# Changing a minibinder's interface with ribonuclease VapC

The target is the bacterial ribonuclease VapC: MTAFVLDVSVTMAWCFEDESTDATWRLLDQLATDTALVPTIWAPEVANVLLVAERRRRLDRAQSRAFTARLLSLPIVVEGATRGHVLRTVLTLGRETGLAAYDAIYLDLAIRHDLPLATLDRSMRAAARKSRTRVLPS

The starting minibinder is: LTEEERRRIVNRRRLNILELKADRLAWSPGGEAEEEALARLASLGAQFEAARNADEELAVVEEFTRFVERLRQ

The predicted pose of the binder on its target:
């Protein structure tokens, strides 16, 4: 069963000690029995956060390799969207919510599947709640 | 899927989650503690791969859970 749509902010909270909480670890624990759903942009975004963190010496390359190997072992399913859907529906959602397109893609996915959105980003959390979409952690 | 097969899927997912947690906890300050924690992680992973059924896998997962709890302290 799919538990939630997974944003980069929650993903990276599993990587960095100063960003993690018991609540984000409970979301990780749900993947023992359930799956997470992500848009195609999720992996490039994770990679970019890791590259920035390496440049700032927040972690080294061996730690990045270990984290990415662990992520690839988790039941995280990628769902793409057509260019027409992105350029029409996601764009419209971005205008209505004030979200950047990359963030609106996650909210769109959560709405379409009637799934909670797992995010720590304040703007995404607010937009999800206004769209009657559950937000995790609560 | 059989009940055994379902349990082994969940056991493996629990292992993968515990490995992620252990890696992150082992990266905390103290390089010598990191080496010992990573060695213990590798040993528990090998024990899981050697397990022959879901009951043996679960025993490893439970030991791994205790290990992760100790790292959090």
């Amino acid at each position: 069963m799919t538990a939630f749509v997974l944003d980069v902010s929650v993903t990276m909270a599993w990587c960095f000690e100063d960003e993690s909480t018991d609540a984000t670890w409970r979301l990780l624990d749900q993947l023992a029995t359930d799956t997470a759903l992500v848009p195609t942009i999720w992996a490039p975004e994770v990679a970019n956060v890791l590259l920035v963190a390496e440049r700032r010496r927040r972690l080294d390359r061996a730690q990045s390799r270990a984290f990415t190997a662990r992520l690839l072992s988790l039941p995280i399913v990628v769902e793409g969207a057509t260019r027409g859907h992105v350029l029409r529906t996601v764009l419209t959602l971005g205008r209505e919510t004030g979200l950047a397109a990359y963030d609106a893609i996650y909210l769109d996915l959560a709405i379409r599947h009637d799934l909670p959105l797992a995010t720590l980003d304040r703007s995404m959390r607010a937009a999800a709640r206004k769209s009657r979409t559950r937000v995790l952690p609560s | 899927l059989t009940e055994e097969e379902r349990r082994r899927i969940v056991n493996r997912r629990r292992l993968n989650i515990l490995e992620l947690k252990a890696d992150r906890l082992a990266w905390s300050p103290g390089g010598e503690a990191e080496e010992e924690a990573l060695a213990r992680l590798a040993s528990l992973g090998a024990q899981f791969e050697a397990a022959r059924n879901a009951d043996e896998e679960l025993a490893v997962v439970e030991e791994f859970t205790r290990f992760v709890e100790r790292l959090r302290q």

All structures and binding changes here are computational predictions, and none has been observed in an experiment.

## The face of helix 1

Between the starting design and the I17V+L20V+S28D mutant, the better predicted binder is the starting design, which remains the running best. Both valines are shorter than the residues they replace. V17 keeps target L28 and L31 but loses D29 and A32, while V20 trades target W14 and F67 for L28 and L74. Binder D28 loses serine's hydrogen bond to target E17, a fellow acid, and binder V10 leaves target T33. Any of these losses could contribute.

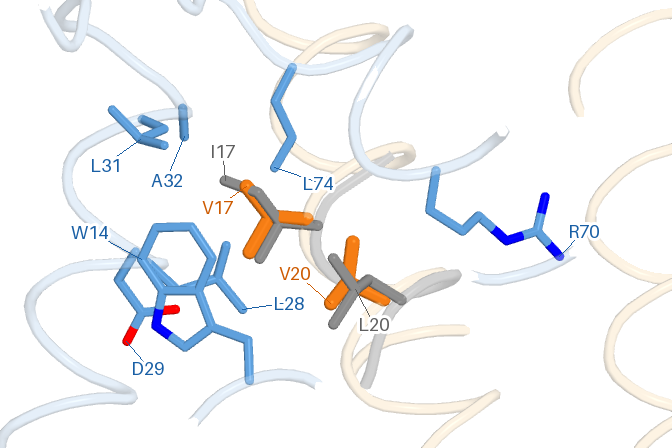
I17V and L20V near target W14, L28, L31, A32 and R70, with old side chains in gray, new ones in orange and target residues in blue. Throughout, dashed lines are the polar contacts of just the one model drawn; only those that persist from model to model count as bonds in the text.

The predicted affinity of the N16Q mutant comes out about even with the running best. Binder N16 rests against target S73 and hydrogen bonds to its backbone. The longer glutamine keeps the contact without the bond, suggesting that this bond adds little. N16 stays.

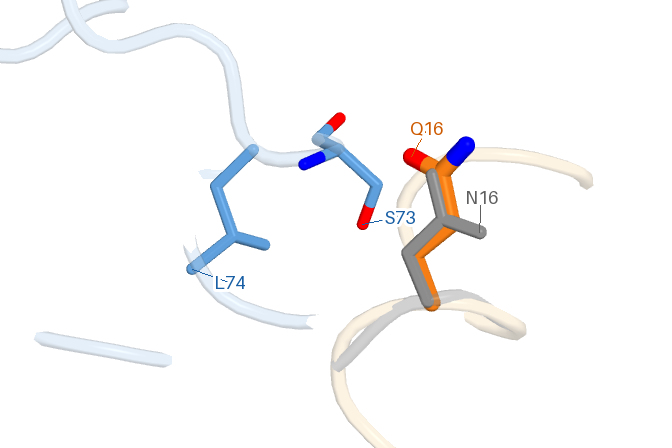
N16Q beside target S73 and L74.

Next is L20A+L25M+W27F, probably a far worse binder. The model cannot place it confidently on the target. In the running best, binder L20 touches target W14, F67 and R70, binder L25 meets target W25, and binder W27 lies against target Q63 and F67. Alanine and phenylalanine offer less nonpolar surface than the residues they replace, a plausible cost, though no change is tested alone.

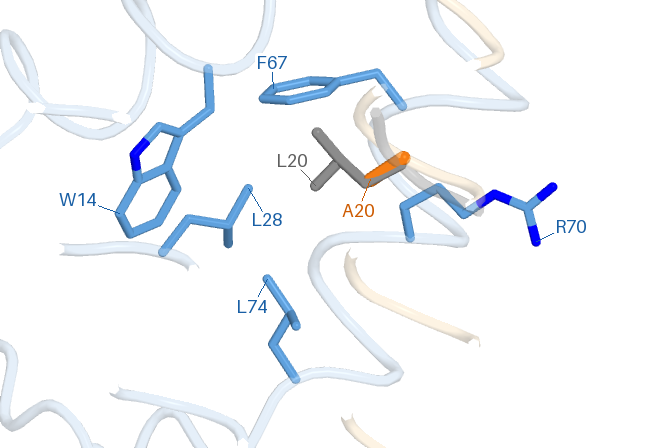
L20A among target W14, L28, F67, R70 and L74.

Introducing R13E into the binder sharply lowers its predicted affinity and leaves no reliable bound structure. Binder R13 lies against target A32 and P75 without forming a salt bridge. Its long side chain may serve as a cover for these residues, whereas glutamate is shorter and would bring a negative charge near target D34.

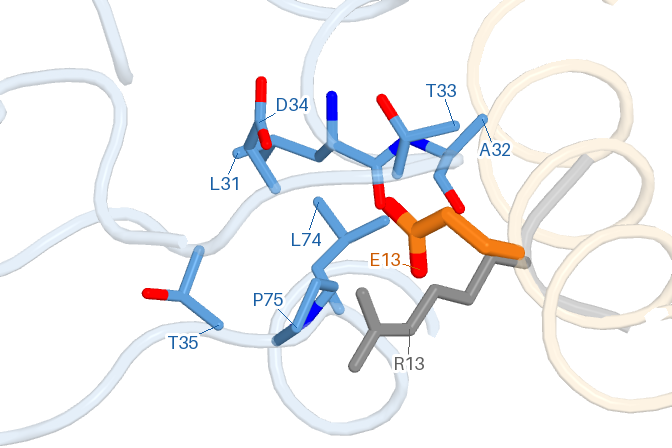
R13E, overlaid on the earlier design's pose, near target A32, D34 and P75.

R13H+R14H+R72Q probably impairs binding severely. The histidines keep the arginines' partners, target A32 and P75 for H13 and A32 for H14. Over on helix 3, binder Q72 loses arginine's salt bridge to target D22 and only grazes target W25, which also loses binder L25. That site shows the clearest damage, but replacing three arginines with largely neutral residues could matter more broadly.

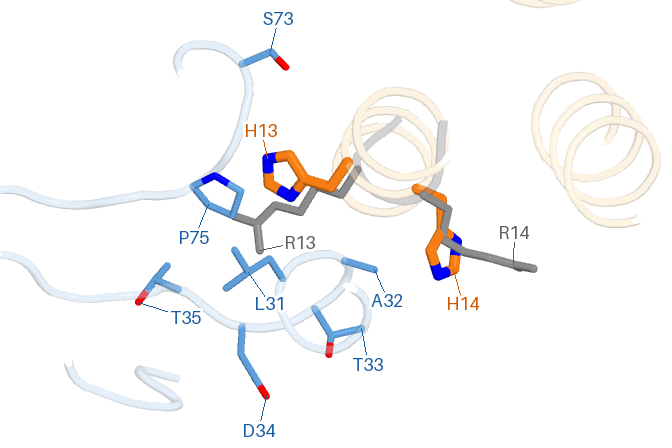
R13H and R14H near target A32, T33 and P75.

## Around target W25 and R70

Set beside the running best, the L25F mutant is the better predicted binder. Position 25 on binder helix 1 touches target W25 both before and after, and a flat aromatic ring may fit the tryptophan better than branched leucine does. The gain comes even though binder L20 leaves target W14 and binder R72 stops resting on W25. L25F is carried forward into the new running best.

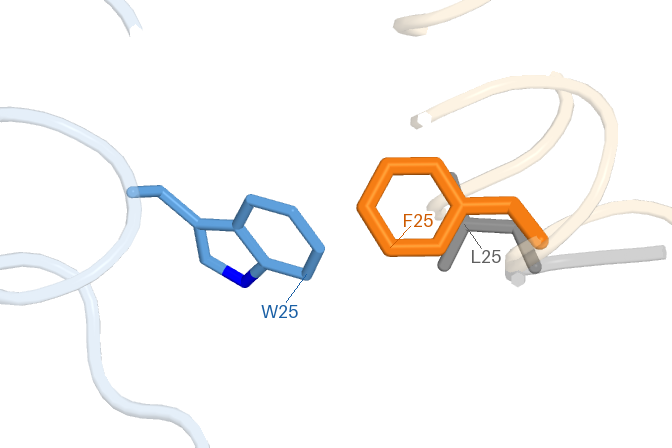
Binder L25F beside target W25.

The computed affinity of the L20F mutant comes out behind. Binder L20 now sits against target W25 and R70. Phenylalanine gives up W25, keeps R70 and reaches W14, L28, F67, L71 and L74. That looks like an attractive hydrophobic site, so the contacts alone do not explain the result. The rigid ring may be an awkward fit where leucine settles easily.

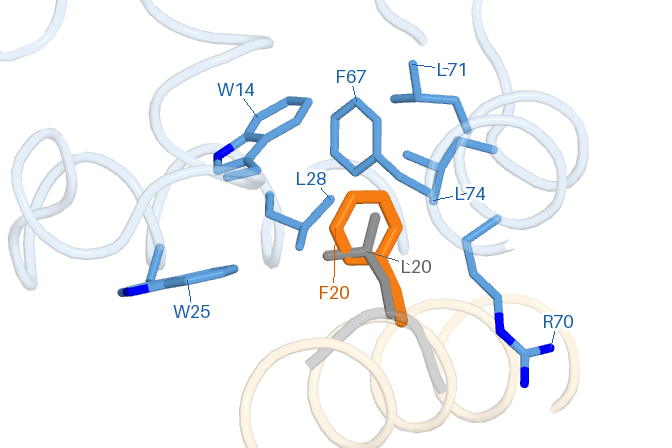
L20F among target W14, W25, L28, F67, R70, L71 and L74.

E19Q+F25L+E32D is likely a worse binder. Binder Q19 still touches target R70, but a neutral hydrogen bond replaces glutamate's salt bridge. Position 25 returns to leucine, undoing the earlier gain, while binder R72 settles back onto target W25. Binder position 32, on helix 2, has no lasting target contact with either acid. The reversion could explain the drop, so the salt bridge's value remains uncertain.

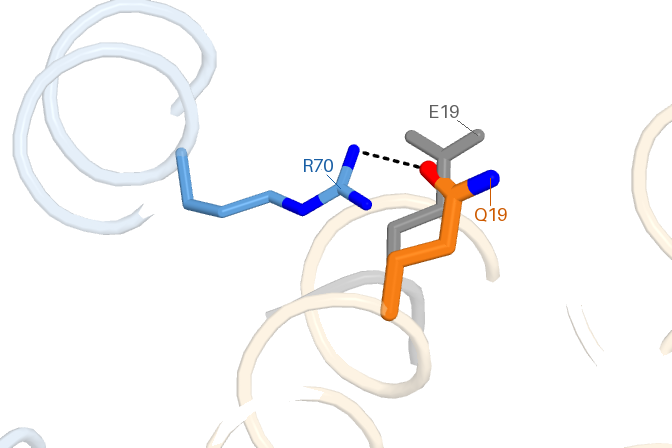
E19Q beside target R70.

Putting R72Y into the binder greatly reduces its modelled affinity. Tyrosine cannot replace the salt bridge from binder R72 to target D22, and it only brushes target W25. Binder F25 loses its contact with that tryptophan too. One change on helix 3 thus appears to disturb both a charge pair and the neighboring aromatic contact.

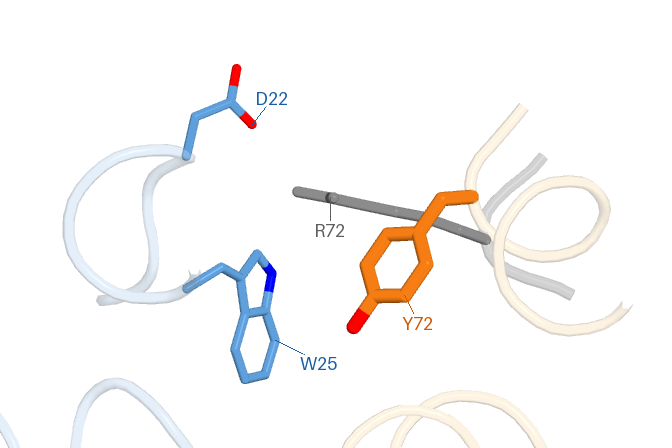
R72Y near target D22 and W25.

## Salt bridges and their nonpolar neighbors

E19D+L20E+K21E probably weakens binding drastically, and the model finds no convincing placement for it. Aspartate shortens the binder side chain that pairs with target R70, and E20 puts a charge where leucine supplied nonpolar contact. Binder K21 normally lies along target W25 and L28 and pairs with D29, so glutamate there would confront one acid with another. All three are plausible liabilities.

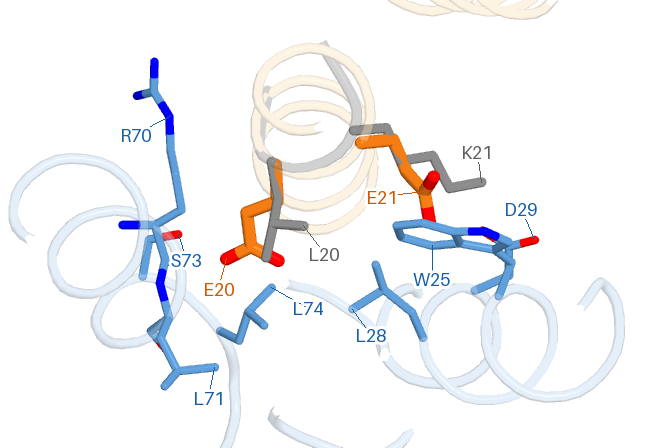
L20E and K21E, overlaid on the earlier design's pose, near target W25, L28, D29 and R70.

Of the running best and the R13H+I17V+F25L mutant, the running best is predicted to bind far better. Binder H13 retains target A32 and P75, and binder L25 retains target W25. As in the first mutant, V17 loses target D29 and A32, and binder V10 leaves target T33. Binder L20 gains target L28 and binder D23 lies closer against target R70, apparently without compensating. The repeated losses suggest that isoleucine's extra carbon is useful, although I17V is never tested alone.

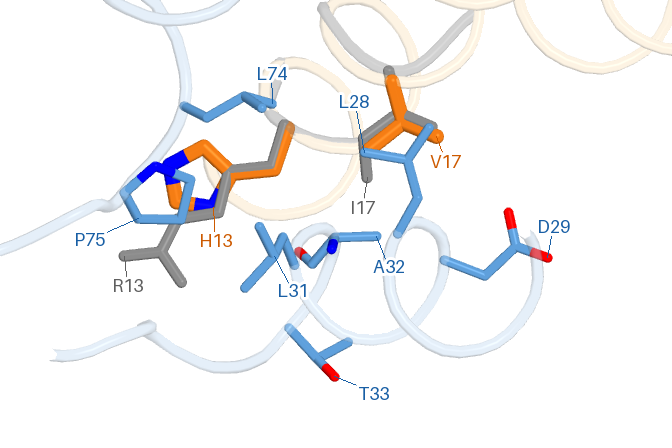
I17V and R13H near target L28, D29, L31, A32 and P75.

The expected affinity of F25I+W27F+R72F falls far behind the running best. Binder I25 makes no sustained target contact, while binder F27 keeps tryptophan's contact with target Q63. Binder F72 reaches target W25 but cannot form the salt bridge to D22. The losses center on target D22 and W25, where moving the aromatic contact to helix 3 seems a poor exchange.

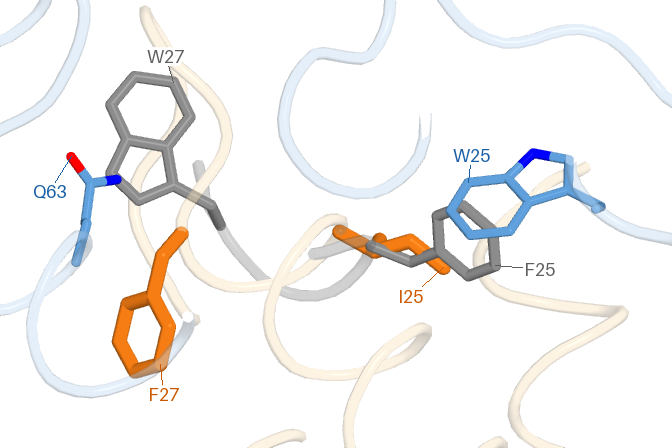
W27F and F25I with target Q63 and W25.

L20F+D23F+F25L is probably a much poorer binder. Binder F20 again reaches the hydrophobic site around target F67. Binder F23 touches target A66 at the price of aspartate's salt bridge to R70, and binder E19 no longer rests against R70. With leucine back at 25, binder R72 regains target W25, but binder R24 loses it. Leucine at 25 and phenylalanine at 20 are each the less favored option in single changes, and the lost charge pair may add to the cost.

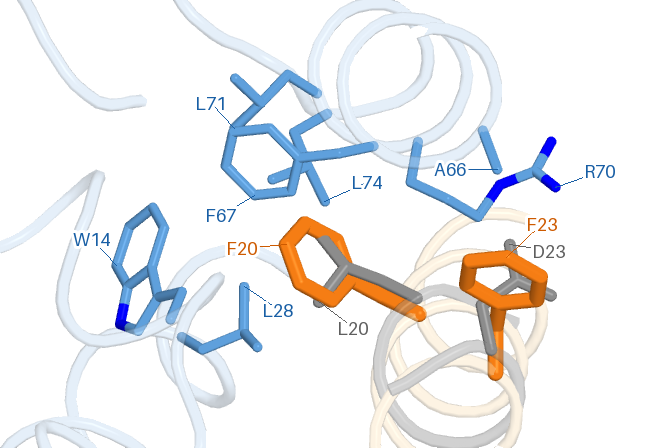
L20F and D23F near target W14, A66, F67 and R70.

Introducing R72F alone lowers the predicted affinity, though less severely than tyrosine does. Binder F72 lies against target W25, binder F25 loses that contact, and binder L20 regains target W14. The salt bridge to target D22 is gone. Both single changes at 72 remove this bridge and cost F25 its partner, suggesting that arginine supplies the charge while leaving room for the helix 1 ring.

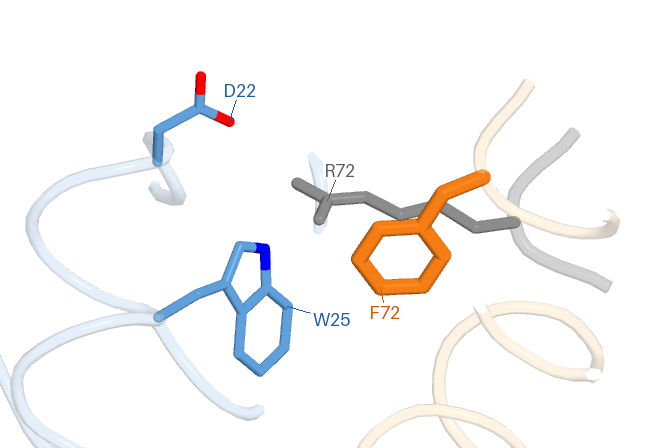
R72F near target D22 and W25.

V10I+I17K+R72H probably does major harm to binding, with no trustworthy complex to inspect. Isoleucine enlarges the binder residue beside target T33. Lysine brings a charge to where binder I17 nestles against target L28, D29, L31 and A32, a largely nonpolar site despite the aspartate. Histidine at 72 is shorter than arginine and mostly neutral, making it an unlikely partner for target D22. Their separate effects are unknown.

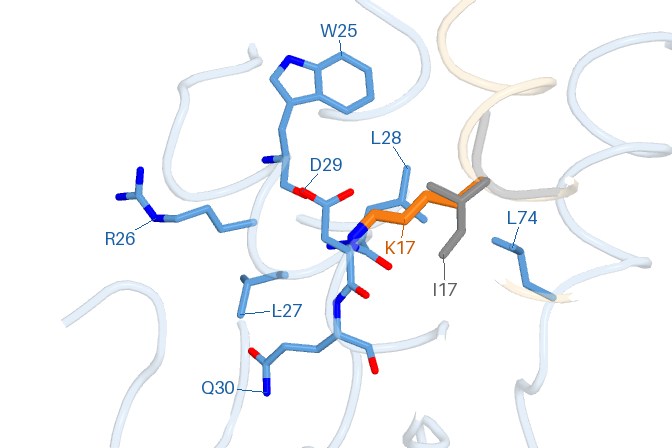
I17K, overlaid on the earlier design's pose, near target W25, L28 and D29.

## Position 16 and helix 2

Between the running best and N16Q+F25L+L41A, neither is the clearly better predicted binder. Binder Q16 again touches target S73 without the backbone hydrogen bond, and A41 on helix 2 loses leucine's glancing contact with target R70. Binder L25 keeps target W25, while binder L20 and R72 regain target W14 and W25, respectively. Reverting F25 should cost something, so another change may compensate, but the contacts do not show which. The running best is kept.

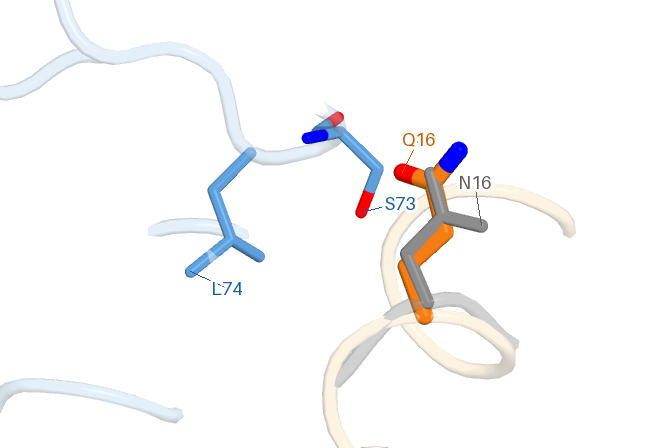
N16Q next to target S73 and L74.

The modelled affinity of the S43D mutant comes out roughly level. Neither serine nor aspartate at this helix 2 position makes a persistent contact with the target, so the added charge presumably has little to act on. The change is not carried forward.

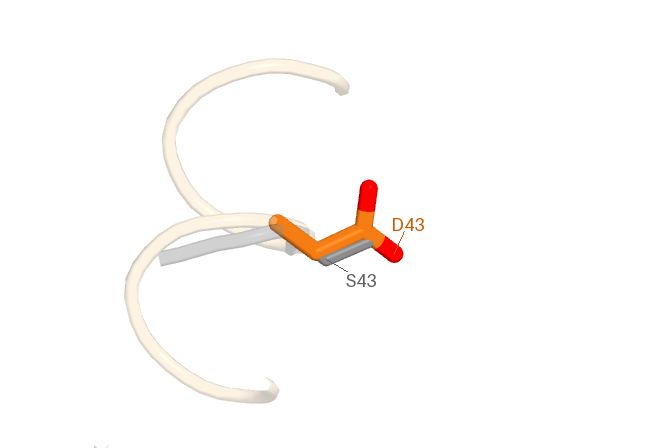
S43D, with no target residue close enough to draw.

N16H+P29L+L41A is probably a better binder, and all three changes join the running best. Binder H16 rests on target S73 without asparagine's hydrogen bond. Binder L29 and A41 make no regular target contact, yet binder L20 gains target W14 and L28, and binder S28 recovers its hydrogen bond to target E17. Replacing proline 29 or trimming leucine 41 may let helix 1 settle differently, but no single change can take the credit.

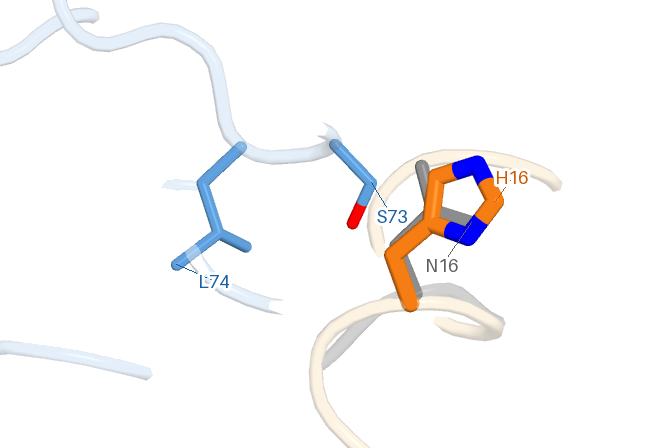
N16H beside target S73 and L74.

## The whole interface

The best design overall carries N16H+L25F+P29L+L41A. It has a confidently modelled interface and is predicted to bind far better than the starting design.

Its sequence is: LTEEERRRIVNRRRLHILELKADRFAWSLGGEAEEEALARAASLGAQFEAARNADEELAVVEEFTRFVERLRQ

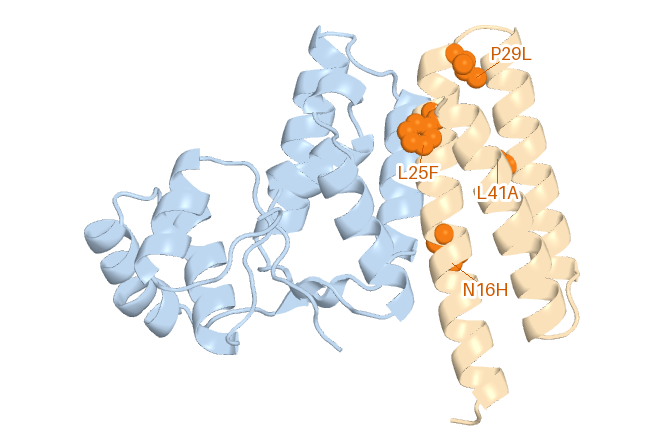
The final complex, with the target in pale blue, the binder in pale orange and side chains that differ from the start as orange spheres.

The predictions favor a helix 1 face with well-fitted nonpolar side chains. Binder I17 covers target L28, L31 and A32, binder L20 sits among target W14, W25, L28 and R70, and binder F25 meets target W25. Single changes favor phenylalanine over leucine at 25 but the reverse at 20. Smaller or charged residues at 17 and 20 fare poorly, though only in combinations. Binder W27, against target Q63 and A66, is never changed alone.

Around that core, the predictions favor arginine at binder 13, over target A32 and P75, and at binder 72, paired with target D22. They also support keeping binder K21 opposite target D29 and binder E19 and D23 opposite target R70, on weaker evidence from combined changes. Binder position 16 can do without its hydrogen bond, and position 43 tolerates an acid.

The clearest things to avoid, by these predictions, are glutamate at binder 13, an aromatic ring in place of binder R72, and enlarging binder L20 to phenylalanine simply to touch more of the target.